# Antibody side chains at the surface of a BolA/YrbA protein

The target is a BolA/YrbA family protein from an unclassified Synechococcus: MDPREIEALVRAALPGARVQVEDTVGDGHHFQAIVVAEQFQGLPLIKQHRLVNEALKAYLQDGRLHALALRTFTPAQWEQLQGLDSGSSAN

The starting binder is an antibody Fv: VH: QVQLVQSGAEVKKPGASVKVSCKASGYTFDDHLIHWVRQAPGQGLEWMGWIVTFSGSANYAQKVQGRVTMTADTSTSTAYMDLRSLRSDDTAVYYCARNEDGIWFDVWGQGTTVTVSS VL: DIVMTQTPLSLSVTPGQPASISCKSSQSVQDIDGYDQLYWYLQKPGQPPQLLIYEASNRFSGVPDRFSGSGSGTDFTLKISRVEAEDVGIYYCMQYGLQTATFGQGTKVEIK

This is the structural model for those sequences.
Amino acid sequence: MDPREIEALVRAALPGARVQVEDTVGDGHHFQAIVVAEQFQGLPLIKQHRLVNEALKAYLQDGRLHALALRTFTPAQWEQLQGLDSGSSAN
Amino acid sequence: QVQLVQSGAEVKKPGASVKVSCKASGYTFDDHLIHWVRQAPGQGLEWMGWIVTFSGSANYAQKVQGRVTMTADTSTSTAYMDLRSLRSDDTAVYYCARNEDGIWFDVWGQGTTVTVSS
Amino acid sequence: DIVMTQTPLSLSVTPGQPASISCKSSQSVQDIDGYDQLYWYLQKPGQPPQLLIYEASNRFSGVPDRFSGSGSGTDFTLKISRVEAEDVGIYYCMQYGLQTATFGQGTKVEIK
Repeated sequence: MDPREIEALVRAALPGARVQVEDTVGDGHHFQAIVVAEQFQGLPLIKQHRLVNEALKAYLQDGRLHALALRTFTPAQWEQLQGLDSGSSAN
Repeated sequence: QVQLVQSGAEVKKPGASVKVSCKASGYTFDDHLIHWVRQAPGQGLEWMGWIVTFSGSANYAQKVQGRVTMTADTSTSTAYMDLRSLRSDDTAVYYCARNEDGIWFDVWGQGTTVTVSS
Repeated sequence: DIVMTQTPLSLSVTPGQPASISCKSSQSVQDIDGYDQLYWYLQKPGQPPQLLIYEASNRFSGVPDRFSGSGSGTDFTLKISRVEAEDVGIYYCMQYGLQTATFGQGTKVEIK
């Protein structure tokens, strides 16, 4: 699989999401991803992961996608992680 | 009712590996994260990481990154923590715990004592 | 990294008297949605930890109402209105942030 195919599928299921995908070993089967979506607001982590995995279900089931190391965030959590909340490195 | 039951105590030499199991019952295993937390003798609690049971996606604490692998077998409702290249300061009681609807560590396993000595 | 500091580290209490445990974080534990991601656990002698309080002030199911949590941001308190013999053990605060967890060093509560 191409990382861009994964990005397209996730964005289709989660409109407006920020999606970053990397082929971790260069084999087209093992990936890591960061998904940032408003749709995660109010959801526990396990359900955030389910939303992404459902978007990729067909590819996981037929073996085109063997593994996905996934991190999920709301846009607010992502901003906090990036240190954009007015001097997070100073606090 | 809701229960996490862990494997028995282990005695290991430095440089060895240990694999601790955590069998879940009384709930839908695939719908919850499993966390691992350890406690060295006379010390506090130290979070080691979590695993998403249905997918195998895991996140590890920086201190153990590179030495730990967390896995889950949904067919047996069992989570595993494999810690490699053991050191004497890995001597601890290792706990598994679950999250429920975003509440962290609402249920804990009984603990597994791992002793690393030369 | 967030540091969680508990005071006191040890507390000896006459049965029926109140107890109070402080937990201070080096940074706000309030998430961007405004919730304080602060938890309290009790580890009784020879037992795994058990959840008492989630999100600073919410008692978990089955926890007696003599336990209460309060505070916000960086300063949190667990109170036991009347300490009973079964309350003996080590109390931990914990923060959850960005999918990771950090515990305080613990407060040992004993009966004198």

The site includes a helical stretch of the target, bearing Leu45, Ile46, His49, Arg50 and Asn53, that mainly faces the heavy chain. It continues across a strand, Leu68 to Phe73, to helical residues such as Ala76, Gln77 and Gln80, which face the light chain.

All structures and outcomes here are a model's predictions, unverified by experiment. Residues are numbered sequentially along each chain, without an antibody numbering scheme. Each round makes one change to the incumbent, the best design so far, and is judged against it.

## The loops around the target's strand and helices

Q: Does changing light-chain Gln99 to Met reduce the binder's affinity for the target?

A: Yes, predicted affinity falls sharply. In CDR-L3, Gln99 rests against target Leu45 and Phe73 and hydrogen-bonds to the backbone of Thr72. Met is similar in length but lacks the polar amide, which may matter beside a strand's backbone. The variant cannot be placed reliably on the target, so its contacts are unknown.

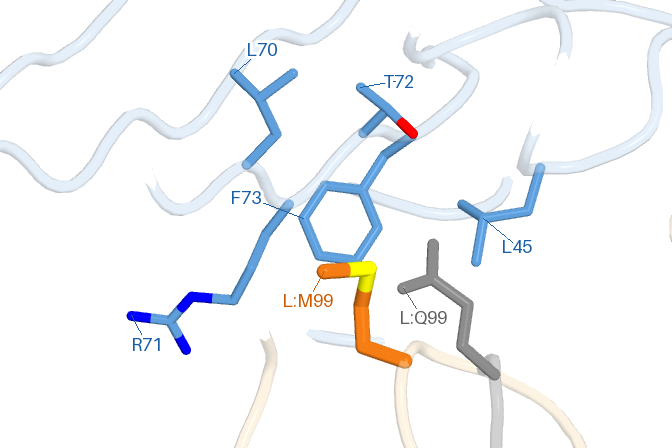
Light-chain Gln99 (gray) to Met (orange), with target Leu45, Leu70, Arg71, Thr72 and Phe73 in blue. These views use one predicted model apiece and draw its polar contacts as dashes; the text goes by what most predictions agree on, which may be fewer bonds.

Q: Does heavy-chain Phe54 to Tyr weaken or strengthen the association?

A: It is predicted to weaken it greatly. Phe54, in CDR-H2, lies against target Ile46, His49, Arg50 and Asn53. Tyr adds only a hydroxyl, yet no dependable binding arrangement emerges. Perhaps this patch offers that group neither room nor a hydrogen-bond partner.

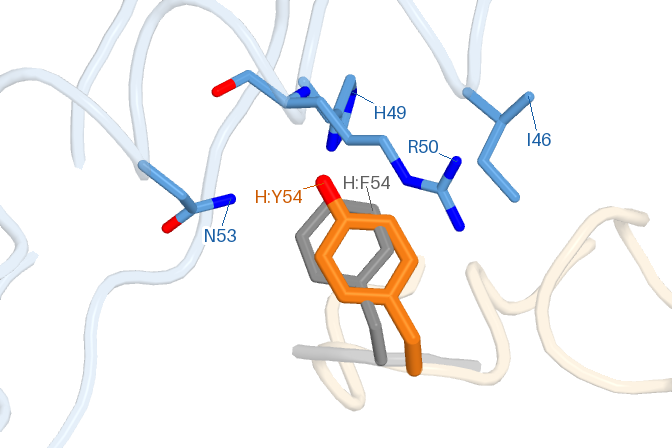
Heavy-chain Phe54 to Tyr, with target Ile46, His49, Arg50 and Asn53.

Q: If we change light-chain Ile32 to Thr, should we expect the binder to improve?

A: Yes, improvement is expected, and this variant becomes the incumbent. Ile32, in CDR-L1, touches only target Ala76, whereas Thr also meets Gln77 and Gln80. A smaller, partly polar side chain plausibly sits more comfortably beside these glutamines.

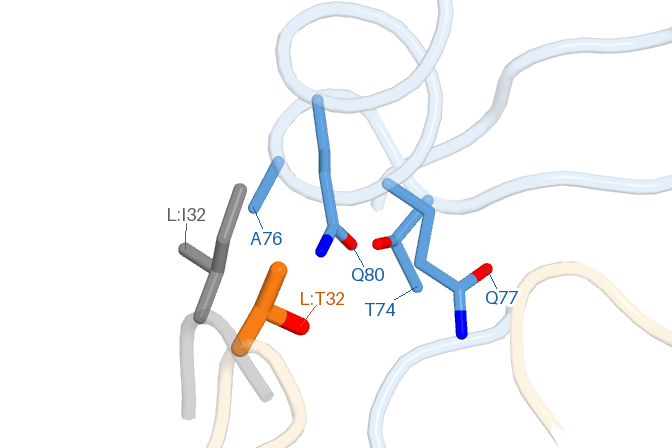
Light-chain Ile32 to Thr, with target Thr74, Ala76, Gln77 and Gln80.

## CDR-H1 and CDR-L3 against the helices

Q: What does heavy-chain Leu33 to Trp do to binding?

A: Decline, and the predicted drop is large. In the incumbent, this CDR-H1 leucine makes a hydrophobic contact with target Leu45. The Trp variant yields no trustworthy complex to inspect, but its double ring may be too bulky for the space.

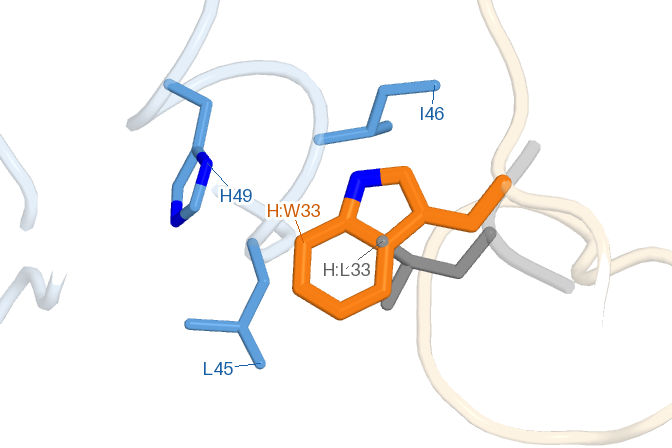
Heavy-chain Leu33 to Trp, with target Leu45, Ile46 and His49.

Q: Does light-chain Gly97 to Leu lower affinity?

A: No, computed affinity rises, and the change is carried forward. Gly97, in CDR-L3, has no lasting contact with the target, while Leu reaches target Gln80.

Contacts also shift elsewhere in this round. Light-chain Gln27 meets target Leu84, the backbone of light-chain Gln30 hydrogen-bonds to target Gln80, and heavy-chain Asp101 meets target Pro44, while heavy-chain Leu33 leaves target Leu45. The gain may reflect this wider settling as well as the added side chain.

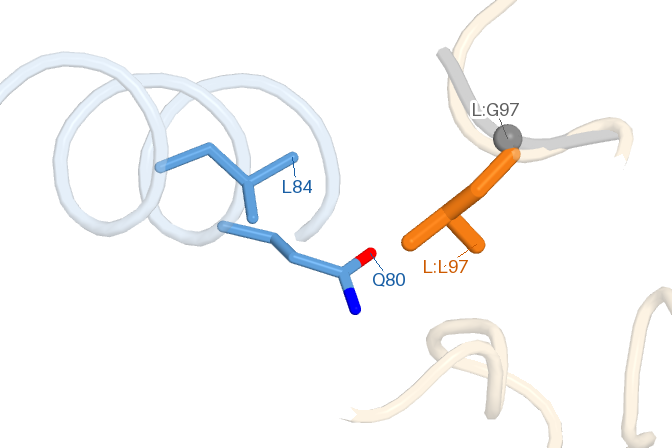
Light-chain Gly97 to Leu, with target Gln80 and Leu84.

Q: Is the association stronger or weaker after heavy-chain Leu33 to Ser?

A: Much weaker, the model predicts. Leu33 now leans on target Ile46. Ser keeps no consistent contact, and light-chain Thr32 also loses touch with target Gln80. Since both bulky Trp and small, polar Ser fare badly, the position seems to need a medium-sized hydrophobic residue.

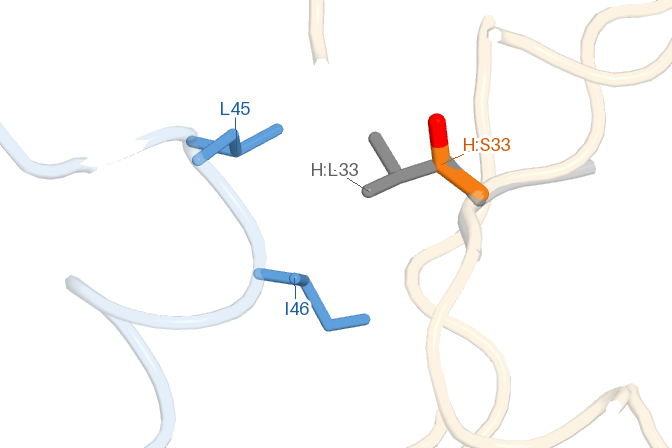
Heavy-chain Leu33 to Ser, with target Leu45 and Ile46.

## Along CDR-H3 and CDR-H2

Q: Should we expect a better binder from heavy-chain Trp104 to Gly?

A: Yes, better binding is predicted, and the variant takes over as incumbent. Neither residue at this CDR-H3 position holds a contact with the target, so contacts do not explain the gain. Removing the large ring might let the loop settle differently, but that is conjecture.

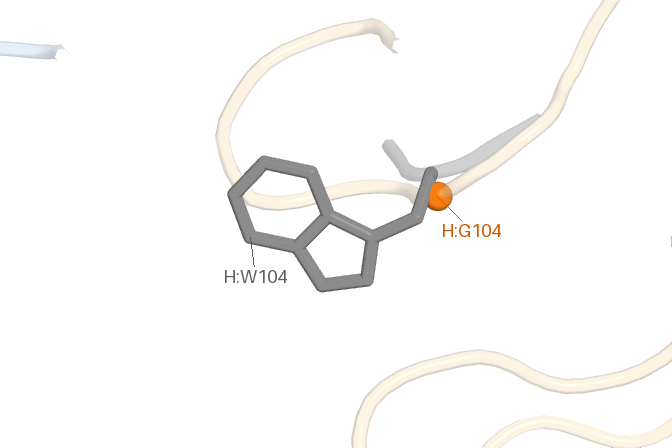
Heavy-chain Trp104 to Gly, with no target residue near enough to draw.

Q: What verdict describes the effect of heavy-chain Gly56 to Asn on binding?

A: None, or nearly so, in the prediction, and the incumbent stays. Neither Gly nor Asn engages the target from this CDR-H2 position, so the added amide presumably has little to gain or disturb.

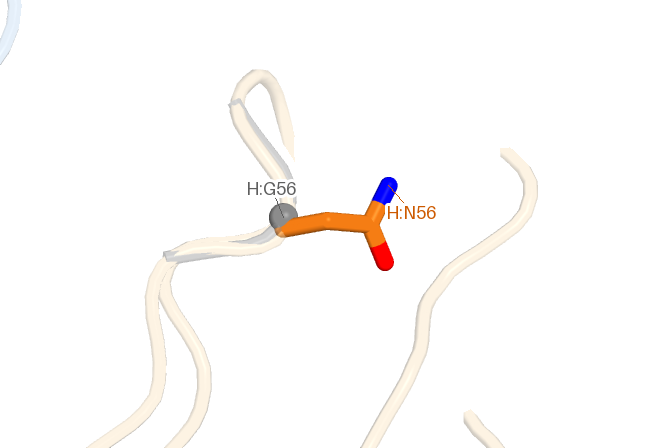
Heavy-chain Gly56 to Asn, with no target residue within drawing range.

Q: Does heavy-chain Asp101 to Ile cost the binder affinity?

A: Yes, modelled affinity drops steeply. Asp101, in CDR-H3, sits against target Pro44. A hydrophobic residue might seem a natural partner for proline, but with Ile the binder's placement becomes uncertain. The loop may depend on Asp's polarity, or may not accommodate a side chain that branches so near the backbone.

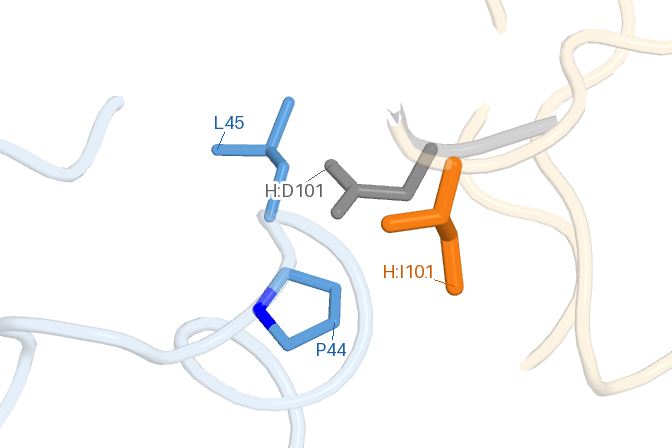
Heavy-chain Asp101 to Ile, laid onto the earlier design's pose, with target Pro44 and Leu45.

## The light-chain side of the site

Q: Does light-chain Asp31 to Lys strengthen or weaken the association?

A: It weakens it, according to the model. Both residues only graze target Gln80 from CDR-L1, but their neighbours are affected: light-chain Thr32 loses target Gln77, and light-chain Asp33 loses its hydrogen bond to target Gln41. The longer, oppositely charged side chain probably disturbs how the loop presents them.

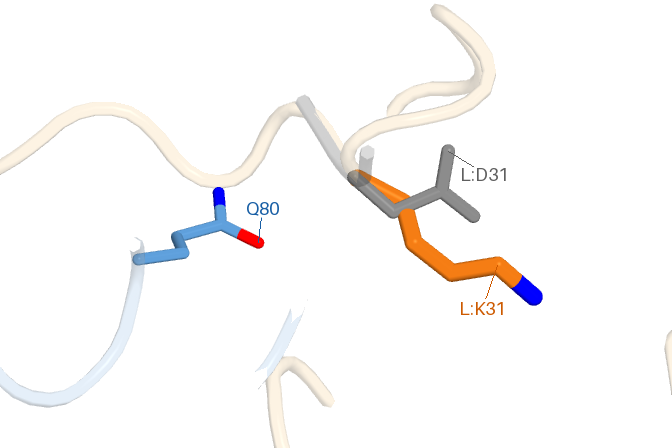
Light-chain Asp31 to Lys, with target Gln80.

Q: If we introduce light-chain Gln99 to Asp, should the binder improve?

A: No, expect no meaningful difference, so Gln stays. In the incumbent, Gln99 touches target Leu45 and Phe73 and hydrogen-bonds to Arg71 and the Thr72 backbone. Asp keeps only the Leu45 contact, so those hydrogen bonds appear dispensable, and their loss alone cannot explain the round with Met. Polarity may be what counts, with Asp's charge perhaps finding some compensation near target Arg71.

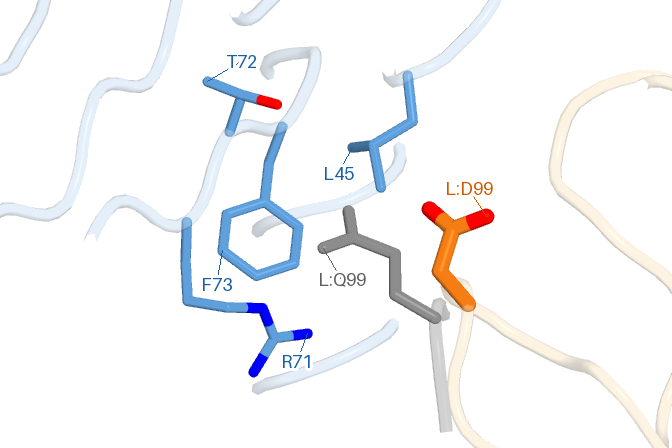
Light-chain Gln99 to Asp, with target Leu45, Arg71, Thr72 and Phe73.

## The loops flanking target Ile46 and Gln80

Q: What follows for binding from heavy-chain Thr53 to Arg?

A: Decline, predicted to be severe. Thr53 only brushes target Ile46, but it lies in CDR-H2 between heavy-chain Val52 and Phe54, which both press on the helix. The Arg variant has no convincing docked structure. Its long, positive side chain may disrupt those neighbours or be repelled by target Arg50.

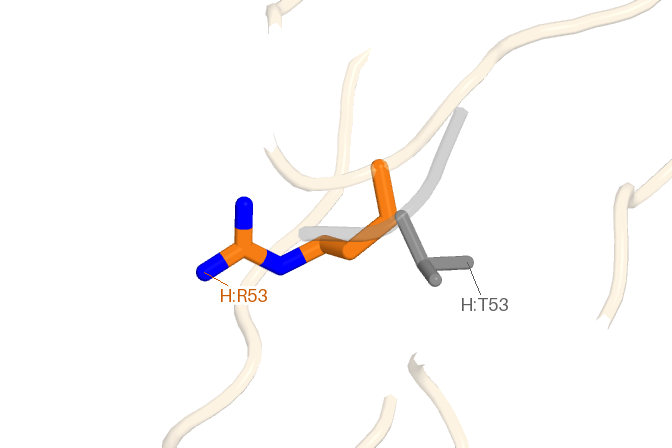
Heavy-chain Thr53 to Arg, with no target residue close enough to show.

Q: Does light-chain Gln30 to Val reduce affinity?

A: No, predicted affinity holds about steady, and the incumbent is kept. This CDR-L1 residue hydrogen-bonds to target Gln80 through its backbone. Val makes the same bond, which likely explains why the swap matters so little.

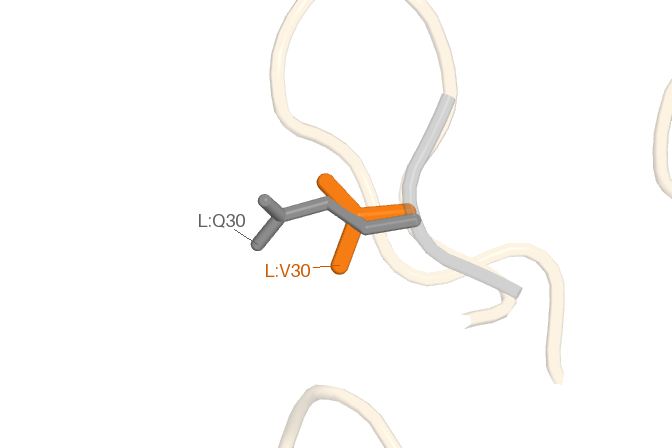
Light-chain Gln30 to Val, with no target residue in drawing range.

Q: Does heavy-chain Ile103 to Val loosen or tighten the association?

A: Neither to any clear degree, as modelled, so Ile remains. Neither residue has a persistent target contact from this part of CDR-H3, and trimming one carbon apparently leaves the interface much as it is.

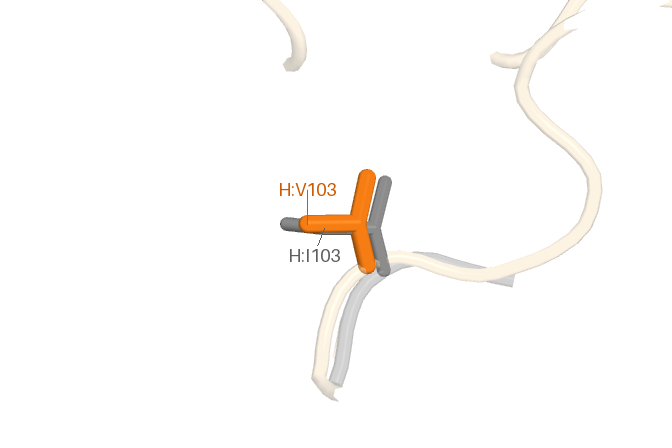
Heavy-chain Ile103 to Val, with no target residue near enough to appear.

Q: Would heavy-chain Asp31 to Glu improve the binder?

A: No, little difference is expected, and Asp is retained. Asp31, in CDR-H1, forms a salt bridge with target Arg50, whereas the longer Glu only skims target Ile46 and Arg50. Either the bridge contributes little, or a negative charge nearby is enough.

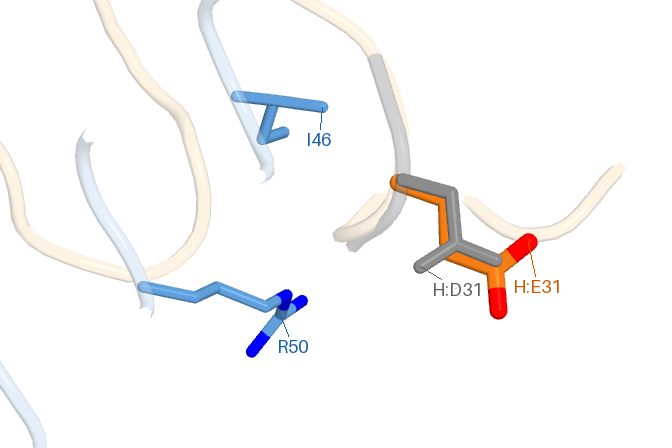
Heavy-chain Asp31 to Glu, with target Ile46 and Arg50.

## The whole interface

The best design combines light-chain Ile32 to Thr, light-chain Gly97 to Leu and heavy-chain Trp104 to Gly, and is predicted to bind far better than the start.

Its sequence is: VH: QVQLVQSGAEVKKPGASVKVSCKASGYTFDDHLIHWVRQAPGQGLEWMGWIVTFSGSANYAQKVQGRVTMTADTSTSTAYMDLRSLRSDDTAVYYCARNEDGIGFDVWGQGTTVTVSS VL: DIVMTQTPLSLSVTPGQPASISCKSSQSVQDTDGYDQLYWYLQKPGQPPQLLIYEASNRFSGVPDRFSGSGSGTDFTLKISRVEAEDVGIYYCMQYLLQTATFGQGTKVEIK

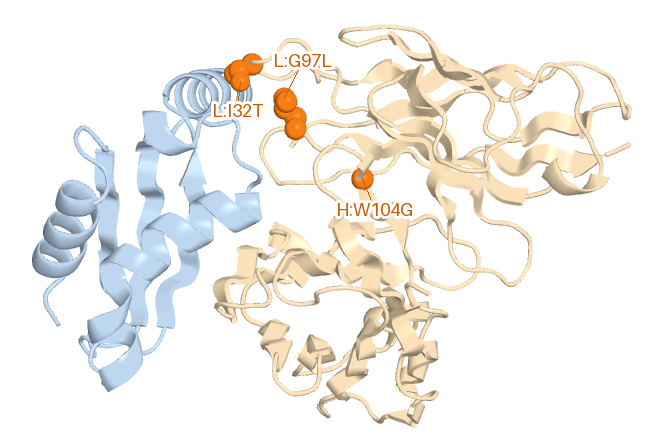
The final complex, with the target in pale blue, the binder in pale orange and the side chains that differ from the start as orange spheres.

Against the target helix from Leu45 to Asn53, the predictions favor closely fitted hydrophobic side chains: Leu at heavy-chain 33 and Phe at heavy-chain 54, alongside heavy-chain Trp50 and Val52, which make contacts but are not varied here. Nearby, they prefer Asp to Ile at heavy-chain 101, beside target Pro44, and accept either Asp or Glu at heavy-chain 31.

Around target Gln80, they favor small, polar Thr at light-chain 32, Leu at light-chain 97 and Asp at light-chain 31. Beside the target strand, light-chain 99 seems to need a polar residue, with Gln and Asp both serving. Away from direct contact, Gly is preferred to Trp at heavy-chain 104.

The predictions argue against a much larger or a small polar residue at heavy-chain 33, a hydroxyl on heavy-chain Phe54, hydrophobic replacements at light-chain 99 or heavy-chain 101, and long, positive side chains at heavy-chain 53 or light-chain 31, even though those two positions scarcely reach the target.